# Helical Recognition of an Arginine-Rich Protein Surface

A small helical protein that must hold on to a surface rich in arginine faces a mixed problem. The target here is RNA 2',3'-cyclic phosphodiesterase from Rhodobacterales, and the binder is a minibinder of 66 residues. Nothing here was tested at the bench: structures and effects on binding alike are a model's predictions.

Target: MRCFLGLALPDRVLDLLERLQEDIPVGRLVPCENLHITLSFLDDQPEARLEALHQELLRLEAAPLRLELRGLGVMGGKSPRVLSAEVTANAALTALHRHLRAKAQACGITLPRARFRPHVTLARFGQRLQPGQLQQIHQLLQHFGGFTTPVFTVQQITLYQSTLLPEGARYEALAQYPLRAETA

Starting binder: SISSFFAGYDSEFAARILGRFFSYFREYGDDSEETLDDLSLFLFENYNIDDDEFNELLDYYRRLNQ

Folding the sequences together gives this model.
Amino acid sequence: MRCFLGLALPDRVLDLLERLQEDIPVGRLVPCENLHITLSFLDDQPEARLEALHQELLRLEAAPLRLELRGLGVMGGKSPRVLSAEVTANAALTALHRHLRAKAQACGITLPRARFRPHVTLARFGQRLQPGQLQQIHQLLQHFGGFTTPVFTVQQITLYQSTLLPEGARYEALAQYPLRAETA
Amino acid sequence: SISSFFAGYDSEFAARILGRFFSYFREYGDDSEETLDDLSLFLFENYNIDDDEFNELLDYYRRLNQ
């Protein structure tokens, strides 16, 4: 079962991102129902490992997150593959990511090598872009340099199942874990 | 070689990537440009495999199946 841990976005943020997506002239847009922030990709895991992780996550103690999206970015090797809205630096989010990775590893889950760069993927590109398409992406990044959302609160993490289909990925929420912490 | 290709990964991680790559081709039954773009996106987003690394993996897979 292919899974990841992620953050769903409030409707107000989704509305802002959908309006921004109307101005993206290149690539395949991520459907609104698939817009999210990934915390940890778990890959295909046996049910027993996921059950063990689920029990650990039921005991999760972490405060709600206050997040902001600011500006656009691209990710890829020599050529862009992903256009994203960037998450403003947030120490609590980074700490949560690290904590969730440690819990998954303690359950025997081998995690991919990756730097944590929290983002919302808006569009995906093929392996090769034409020079005109690269110019359109560059102009888009400049135009939306001032893009930002209001600060929004995330009150839970979600365990998603991901199914790869010919038309794209389908995500299903398997479980949700409230973010609430009691700090003195 | 494949082990030098994945020098930054442990052997279990490398074997899972290869297993998924080969399972993807068996499931969809072709290597059209669209299928390869989707597979390379999956490997990039989830495993940080860039286009050069993907093309090396694809070359290895094709030689194995000749």

The target site offers several arginines (Arg2, Arg28, Arg49, Arg81, Arg124), which invite acidic partners. Beside them lies an acidic pair, Asp43 and Asp44, which invites the opposite charge. Between these are less polar patches: Phe41, the stretch Thr110-Leu111-Pro112, and Leu164. A binder must therefore match charge and bury nonpolar surface within a short distance.

The starting binder, the first template, answers with two helices. On helix 2, Phe13 covers Thr110, Leu111 and Pro112, while Arg16 and Arg20 pair with Asp43. On helix 3, Leu41, Phe42 and Phe44 supply nonpolar contact, and Asp38 and Glu45 pair with Arg28 and Arg124. At the start of helix 4, Asp51 and Asp52 pair with Arg81 and Lys78.

## 1. Leu18→Phe

The mutant carrying Leu18→Phe is predicted to bind the target much as the template does. Residue 18 is on helix 2, where neither the leucine nor the larger, aromatic phenylalanine makes a steady contact with the target. A side chain that does not meet the partner probably has little direct influence on binding. The template stands.

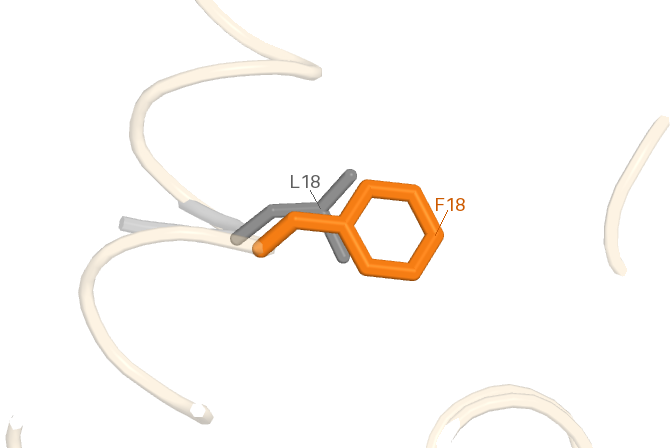
Leu18→Phe in close-up, with the old side chain gray and the new one orange; no target residue (these are blue in the close-ups) is near enough to be drawn. Only one of the repeated predictions is pictured each time, with dashes for its possible hydrogen bonds; the text follows the consensus of the predictions, so the two can differ.

## 2. Leu41→Ile and Asp51→Glu

What this pair of substitutions does to predicted binding is weaken it, by a wide margin. In the template, Leu41 on helix 3 lies against target Arg81 and Arg124, and Asp51 on helix 4 forms a salt bridge with Arg81 and touches Gln127. Both substitutions are conservative: one nonpolar residue for another, one acid for a longer one. The model finds no placement of the mutant it can trust, so the new contacts cannot be read, and the loss cannot be assigned to either change. The template is kept.

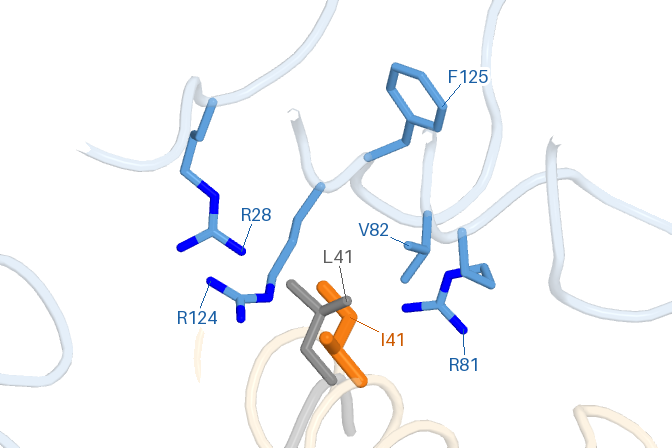
Leu41→Ile in close-up, with target residues Arg28, Arg81, Val82, Arg124 and Phe125.

## 3. Arg20→His, Tyr24→Ile and Asp37→Asn

For the mutant carrying these three substitutions, association with the target is predicted to be favored over the template. Arg20 on helix 2 had salt bridges with Asp43 and Asp44 but sat near the like charge of target Arg2; His20 hydrogen-bonds to both Arg2 and Asp43. Tyr24 gives up its contact with Leu164, and Ile24 finds no steady replacement. On helix 3, Asn37 keeps the backbone hydrogen bond to Arg81 but not the contacts with Gly126 and Gln127. Relief of the charge clash at Arg2 may contribute, though the three changes are not separated. This mutant becomes the template.

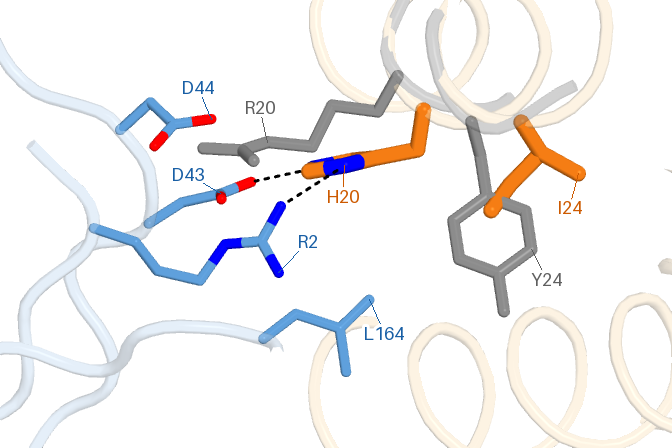
Arg20→His and Tyr24→Ile in close-up, with target residues Arg2, Asp43, Asp44 and Leu164.

## 4. Leu41→Glu

Predicted affinity for Leu41→Glu shows a steep decline from the template. The substitution stands alone, so the loss belongs to it. Leu41 rests against Arg81 and Arg124, and an acid there might seem a natural partner for two arginines. Yet the model reaches no dependable placement for the mutant. A plausible inference is that this position needs a nonpolar side chain, and that a charge is costly to bury. The template does not change.

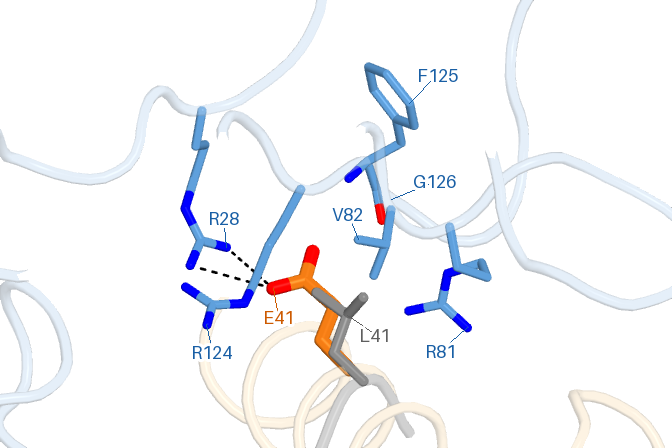
Leu41→Glu in close-up, with target residues Arg28, Arg81, Val82, Arg124, Phe125 and Gly126.

## 5. Ile24→Tyr and Leu36→Ile

The mutant carrying Ile24→Tyr and Leu36→Ile is predicted to bind the target more tightly than the template. On helix 2, Tyr24 returns and regains the contact with Leu164 that isoleucine lacked. On helix 3, Leu36 had no steady contact, and Ile36 only grazes Gln127. The recovered aromatic contact is the likelier source of the gain, but the two substitutions were not tried apart. The pair is carried forward in a new template.

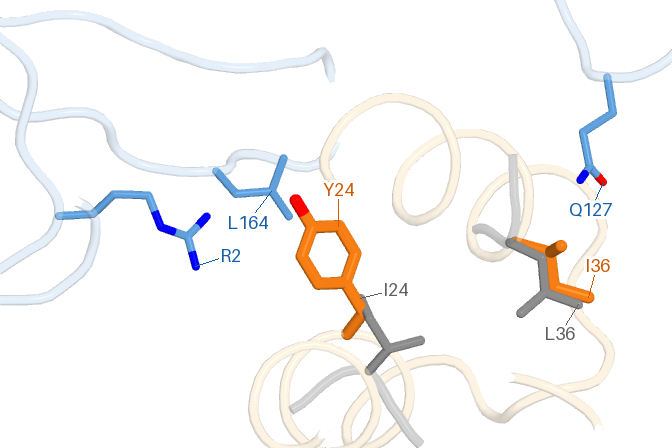
Ile24→Tyr and Leu36→Ile in close-up, with target residues Arg2, Gln127 and Leu164.

## 6. Glu12→Leu, Asn46→Lys and Asn55→Gln

What these three substitutions do to predicted binding is weaken it severely. In the template, Glu12 on helix 2 hydrogen-bonds to Thr110 and lies against it, Asn46 on helix 3 sits on Phe41, and Asn55 on helix 4 makes only marginal contact with Gln127. The model offers no reliable placement for the mutant. Leucine cannot replace the polar bond of Glu12, which may matter, but the trial cannot say which change does the damage. The template remains.

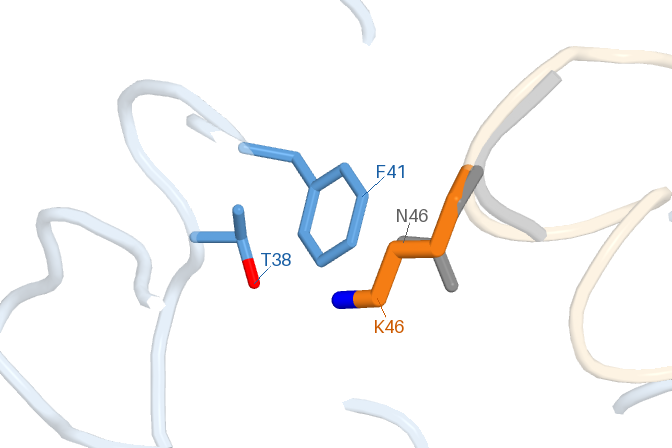
Asn46→Lys in close-up, with target residues Thr38 and Phe41.

## 7. Phe42→His

For the mutant carrying Phe42→His, association with the target is predicted to be disfavored relative to the template. Phe42, on helix 3, lies against Arg2 and Phe41. His42 keeps Arg2 and reaches Leu164, but leaves Phe41. Phe13, on the other helix, also loses its contacts with Thr110, Leu111 and Pro112. Histidine is smaller and more polar than phenylalanine, and so probably a poorer match for the aromatic Phe41. The template is retained.

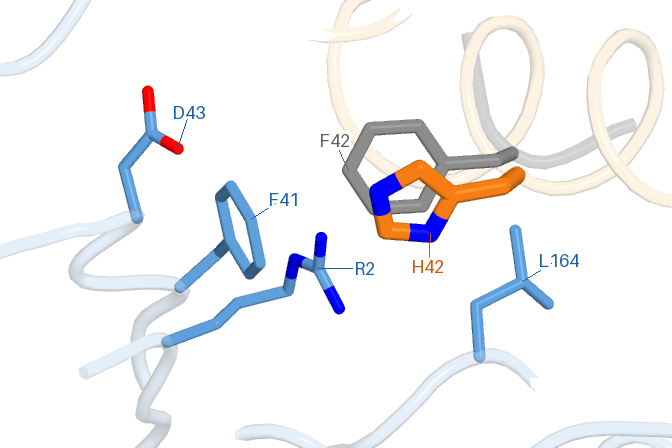
Phe42→His in close-up, with target residues Arg2, Phe41, Asp43 and Leu164.

## 8. Glu34→Ala and Asp51→Tyr

Predicted affinity for Glu34→Ala with Asp51→Tyr shows no real departure from the template. Glu34, on helix 3, touched Arg28 and Pro166 only lightly, and Ala34 touches nothing steadily. At position 51 the salt bridge with Arg81 disappears, but Tyr51 lies against Ser79, Arg81, Gln127 and Arg128 and hydrogen-bonds to Arg81 and to the backbone of Gln127 and Arg128. The broad aromatic contact may compensate for the lost charge pair. The template holds its place.

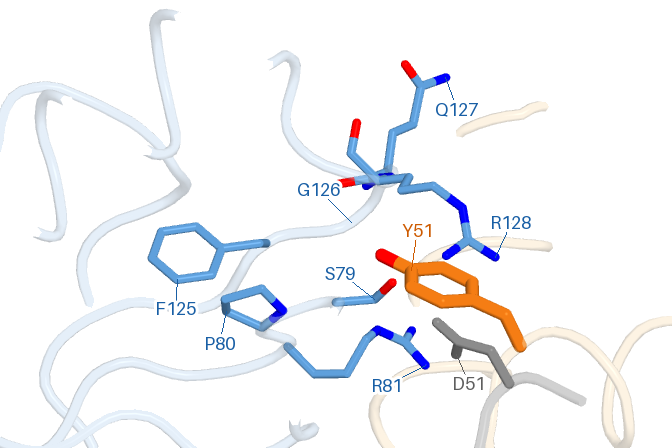
Asp51→Tyr in close-up, with target residues Ser79, Pro80, Arg81, Phe125, Gly126, Gln127 and Arg128.

## 9. Glu12→Lys, His20→Phe and Ser40→Asp

The mutant carrying these three substitutions is predicted to bind the target far more loosely than the template. On helix 2, Lys12 loses the contacts Glu12 had with Thr110, and Phe20 lies against Arg2 and Leu164 but gives up the hydrogen bonds of His20 to Arg2 and Asp43. On helix 3, Asp40 gains a salt bridge with Arg81 and still meets Gln127. Phe13 also loses Thr110 and Leu111. The lost polar contacts on helix 2 may outweigh the new salt bridge, but no single change can be blamed. The template stays.

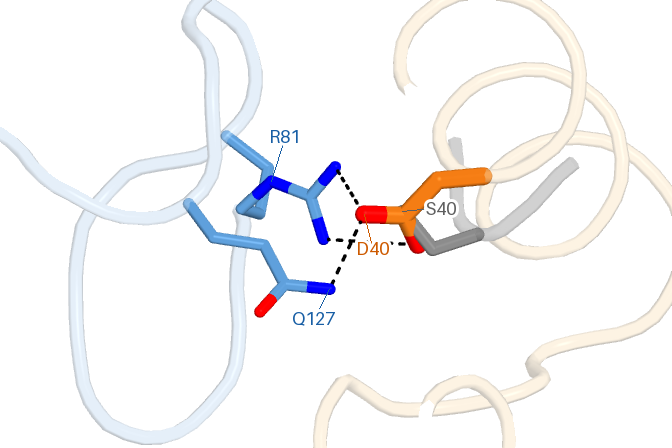
Ser40→Asp in close-up, with target residues Arg81 and Gln127.

## 10. Phe13→Ile

What Phe13→Ile does to predicted binding is strengthen it. The substitution is alone, so the gain is its own. Residue 13, on helix 2, touches Thr110, Leu111 and Pro112 both before and after. Elsewhere, Asn37 now makes its backbone hydrogen bond to Arg81 and lies against Gly126. The smaller, aliphatic side chain may simply suit this patch better, but its own list of contacts does not show why. The isoleucine mutant is the new template.

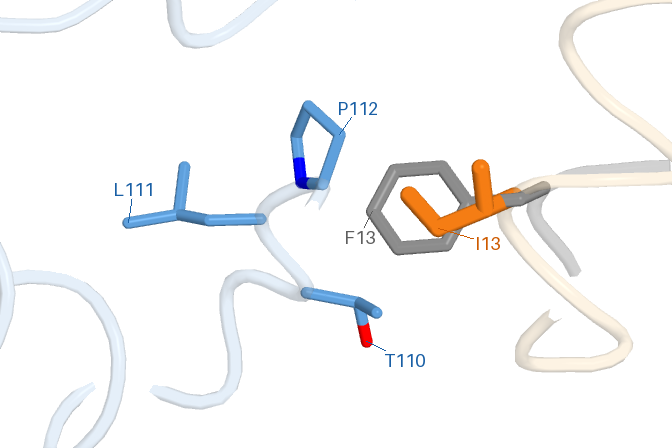
Phe13→Ile in close-up, with target residues Thr110, Leu111 and Pro112.

## 11. Asp38→Glu

For the mutant carrying Asp38→Glu, association with the target is predicted to be on par with the template. Asp38, on helix 3, forms a salt bridge with Arg28; Glu38 keeps it and also touches Pro166. Farther off, Arg16 loses its salt bridge with Asp43, and Asn37 trades its backbone bond to Arg81 for one from its side chain. The preserved charge pairing probably explains most of the tolerance. The template is unchanged.

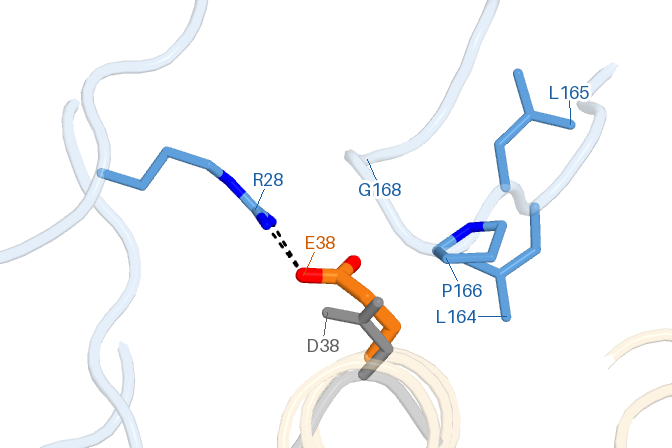
Asp38→Glu in close-up, with target residues Arg28, Leu164, Leu165, Pro166 and Gly168.

## 12. Arg16→Glu

Predicted affinity for Arg16→Glu shows a very large decline from the template. Arg16, on helix 2, forms a salt bridge with Asp43 and hydrogen-bonds to the backbone of Asp44, despite the like charge of Arg49 nearby. Glu16 has neither bond and sets a negative charge close to Asp43. Attraction turned into repulsion is the likely cause. The template is kept.

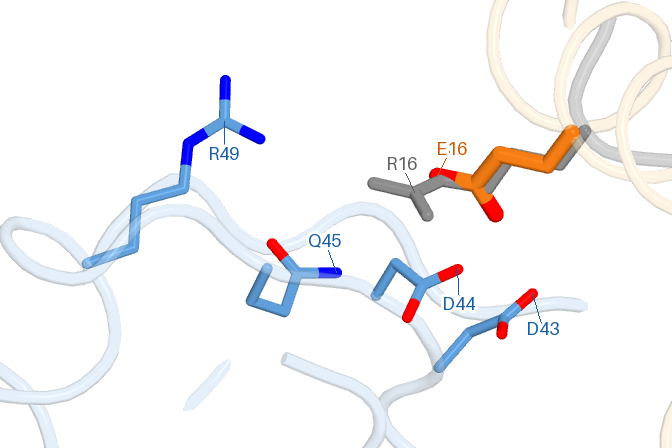
Arg16→Glu in close-up, with target residues Asp43, Asp44, Gln45 and Arg49.

## 13. Ser1→Gly

The mutant carrying Ser1→Gly is predicted to bind the target just like the template. Residue 1 lies in the loop at the start of the chain, and neither serine nor glycine has a steady contact with the target. Removing so small a side chain away from the interface would be expected to matter little. The template stands.

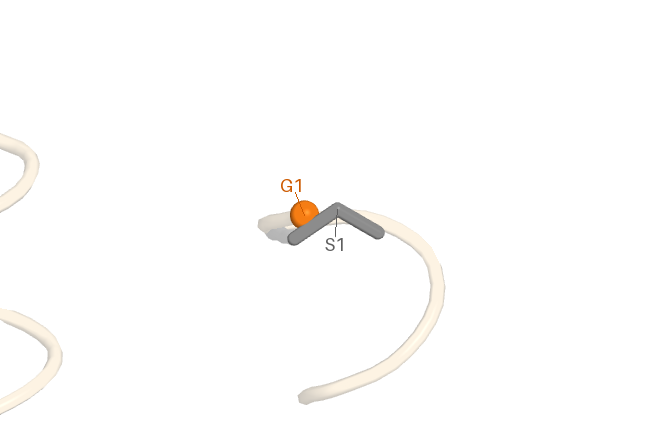
Ser1→Gly in close-up; no target residue is near enough to be drawn.

## 14. His20→Arg and Asp30→Phe

What His20→Arg and Asp30→Phe do together to predicted binding is weaken it. Arg20 regains salt bridges with Asp43 and Asp44, but again sits near the like charge of Arg2. Arg16 loses its salt bridge with Asp43, and Tyr24 loses Leu164. Residue 30, in a loop, makes no steady contact in either form. Crowding of positive charge on helix 2 is a reasonable suspect, though a part for Phe30 is not excluded. The template remains.

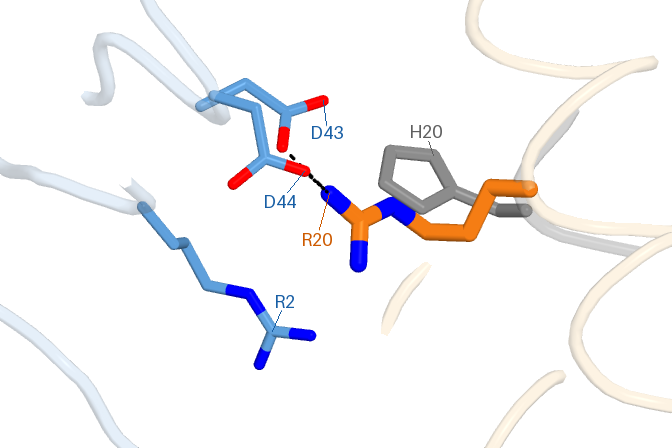
His20→Arg in close-up, with target residues Arg2, Asp43 and Asp44.

## 15. Asn37→Asp, Leu41→Ile and Asp51→Glu

For the mutant carrying these three substitutions, association with the target is predicted to be strongly disfavored relative to the template. Asp37 keeps Gly126 and Gln127 but loses the backbone bond to Arg81. Ile41 keeps Arg124 but not Arg81. Glu51 gives up Arg81 and Gln127 for a hydrogen bond to the backbone of Lys78. All three positions thus let go of Arg81, which may be the common fault, though their shares are not separated. The template is not replaced.

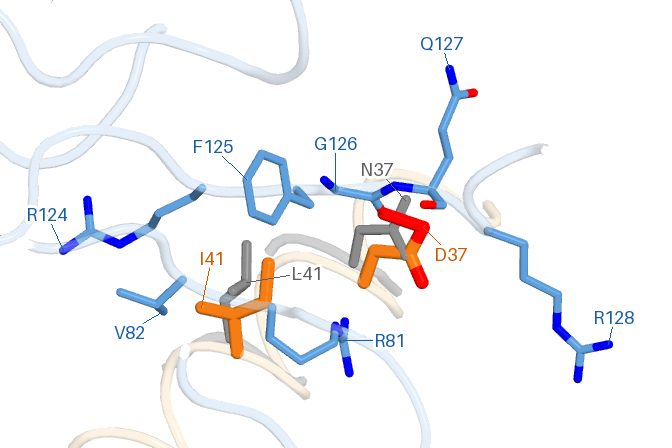
Asn37→Asp and Leu41→Ile in close-up, with target residues Arg81, Val82, Arg124, Phe125, Gly126, Gln127 and Arg128.

## The final binder

The best design overall is the Phe13→Ile mutant of trial 10. It differs from the starting binder by Phe13→Ile, Arg20→His, Leu36→Ile and Asp37→Asn, and is predicted to bind far more tightly.

Final binder: SISSFFAGYDSEIAARILGHFFSYFREYGDDSEETINDLSLFLFENYNIDDDEFNELLDYYRRLNQ

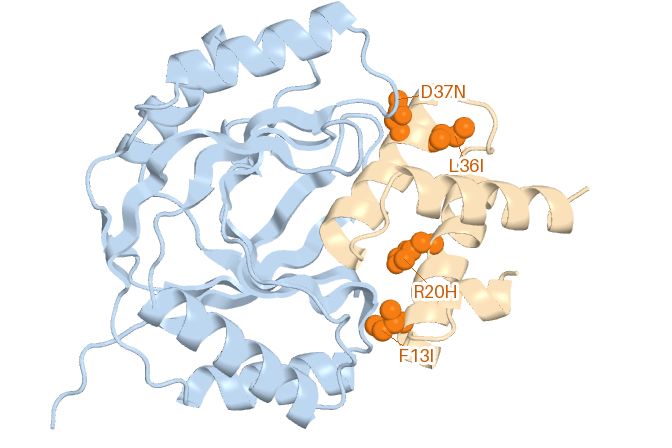
The whole final complex, with the target pale blue, the binder pale orange, and the side chains that differ from the start as orange spheres.

## What this target wants from a binder

The predictions favor a nonpolar core framed by matched charges. Position 41 should stay leucine against Arg81 and Arg124: glutamate alone is very costly, and isoleucine appears only in losing combinations, always with Glu51. Position 42 favors phenylalanine over histidine against Phe41, and position 13 favors isoleucine over phenylalanine against Thr110, Leu111 and Pro112.

Position 16 needs a positive charge for Asp43; an acid there is the clearest thing to avoid. Position 20 seems to prefer histidine, which serves both Arg2 and Asp43, to arginine or phenylalanine, although each comparison included other changes. Tyrosine at 24 is probably useful against Leu164. Position 38 needs an acid for Arg28, and either length serves.

Other advice is more tentative. Glutamate at 12 is worth keeping, since leucine and lysine both appear only in heavily losing groups. At 51, aspartate works and tyrosine is tolerated alongside Ala34, while glutamate has appeared only in losing company. Positions 1 and 18, away from the target, offer little to gain from the changes tried.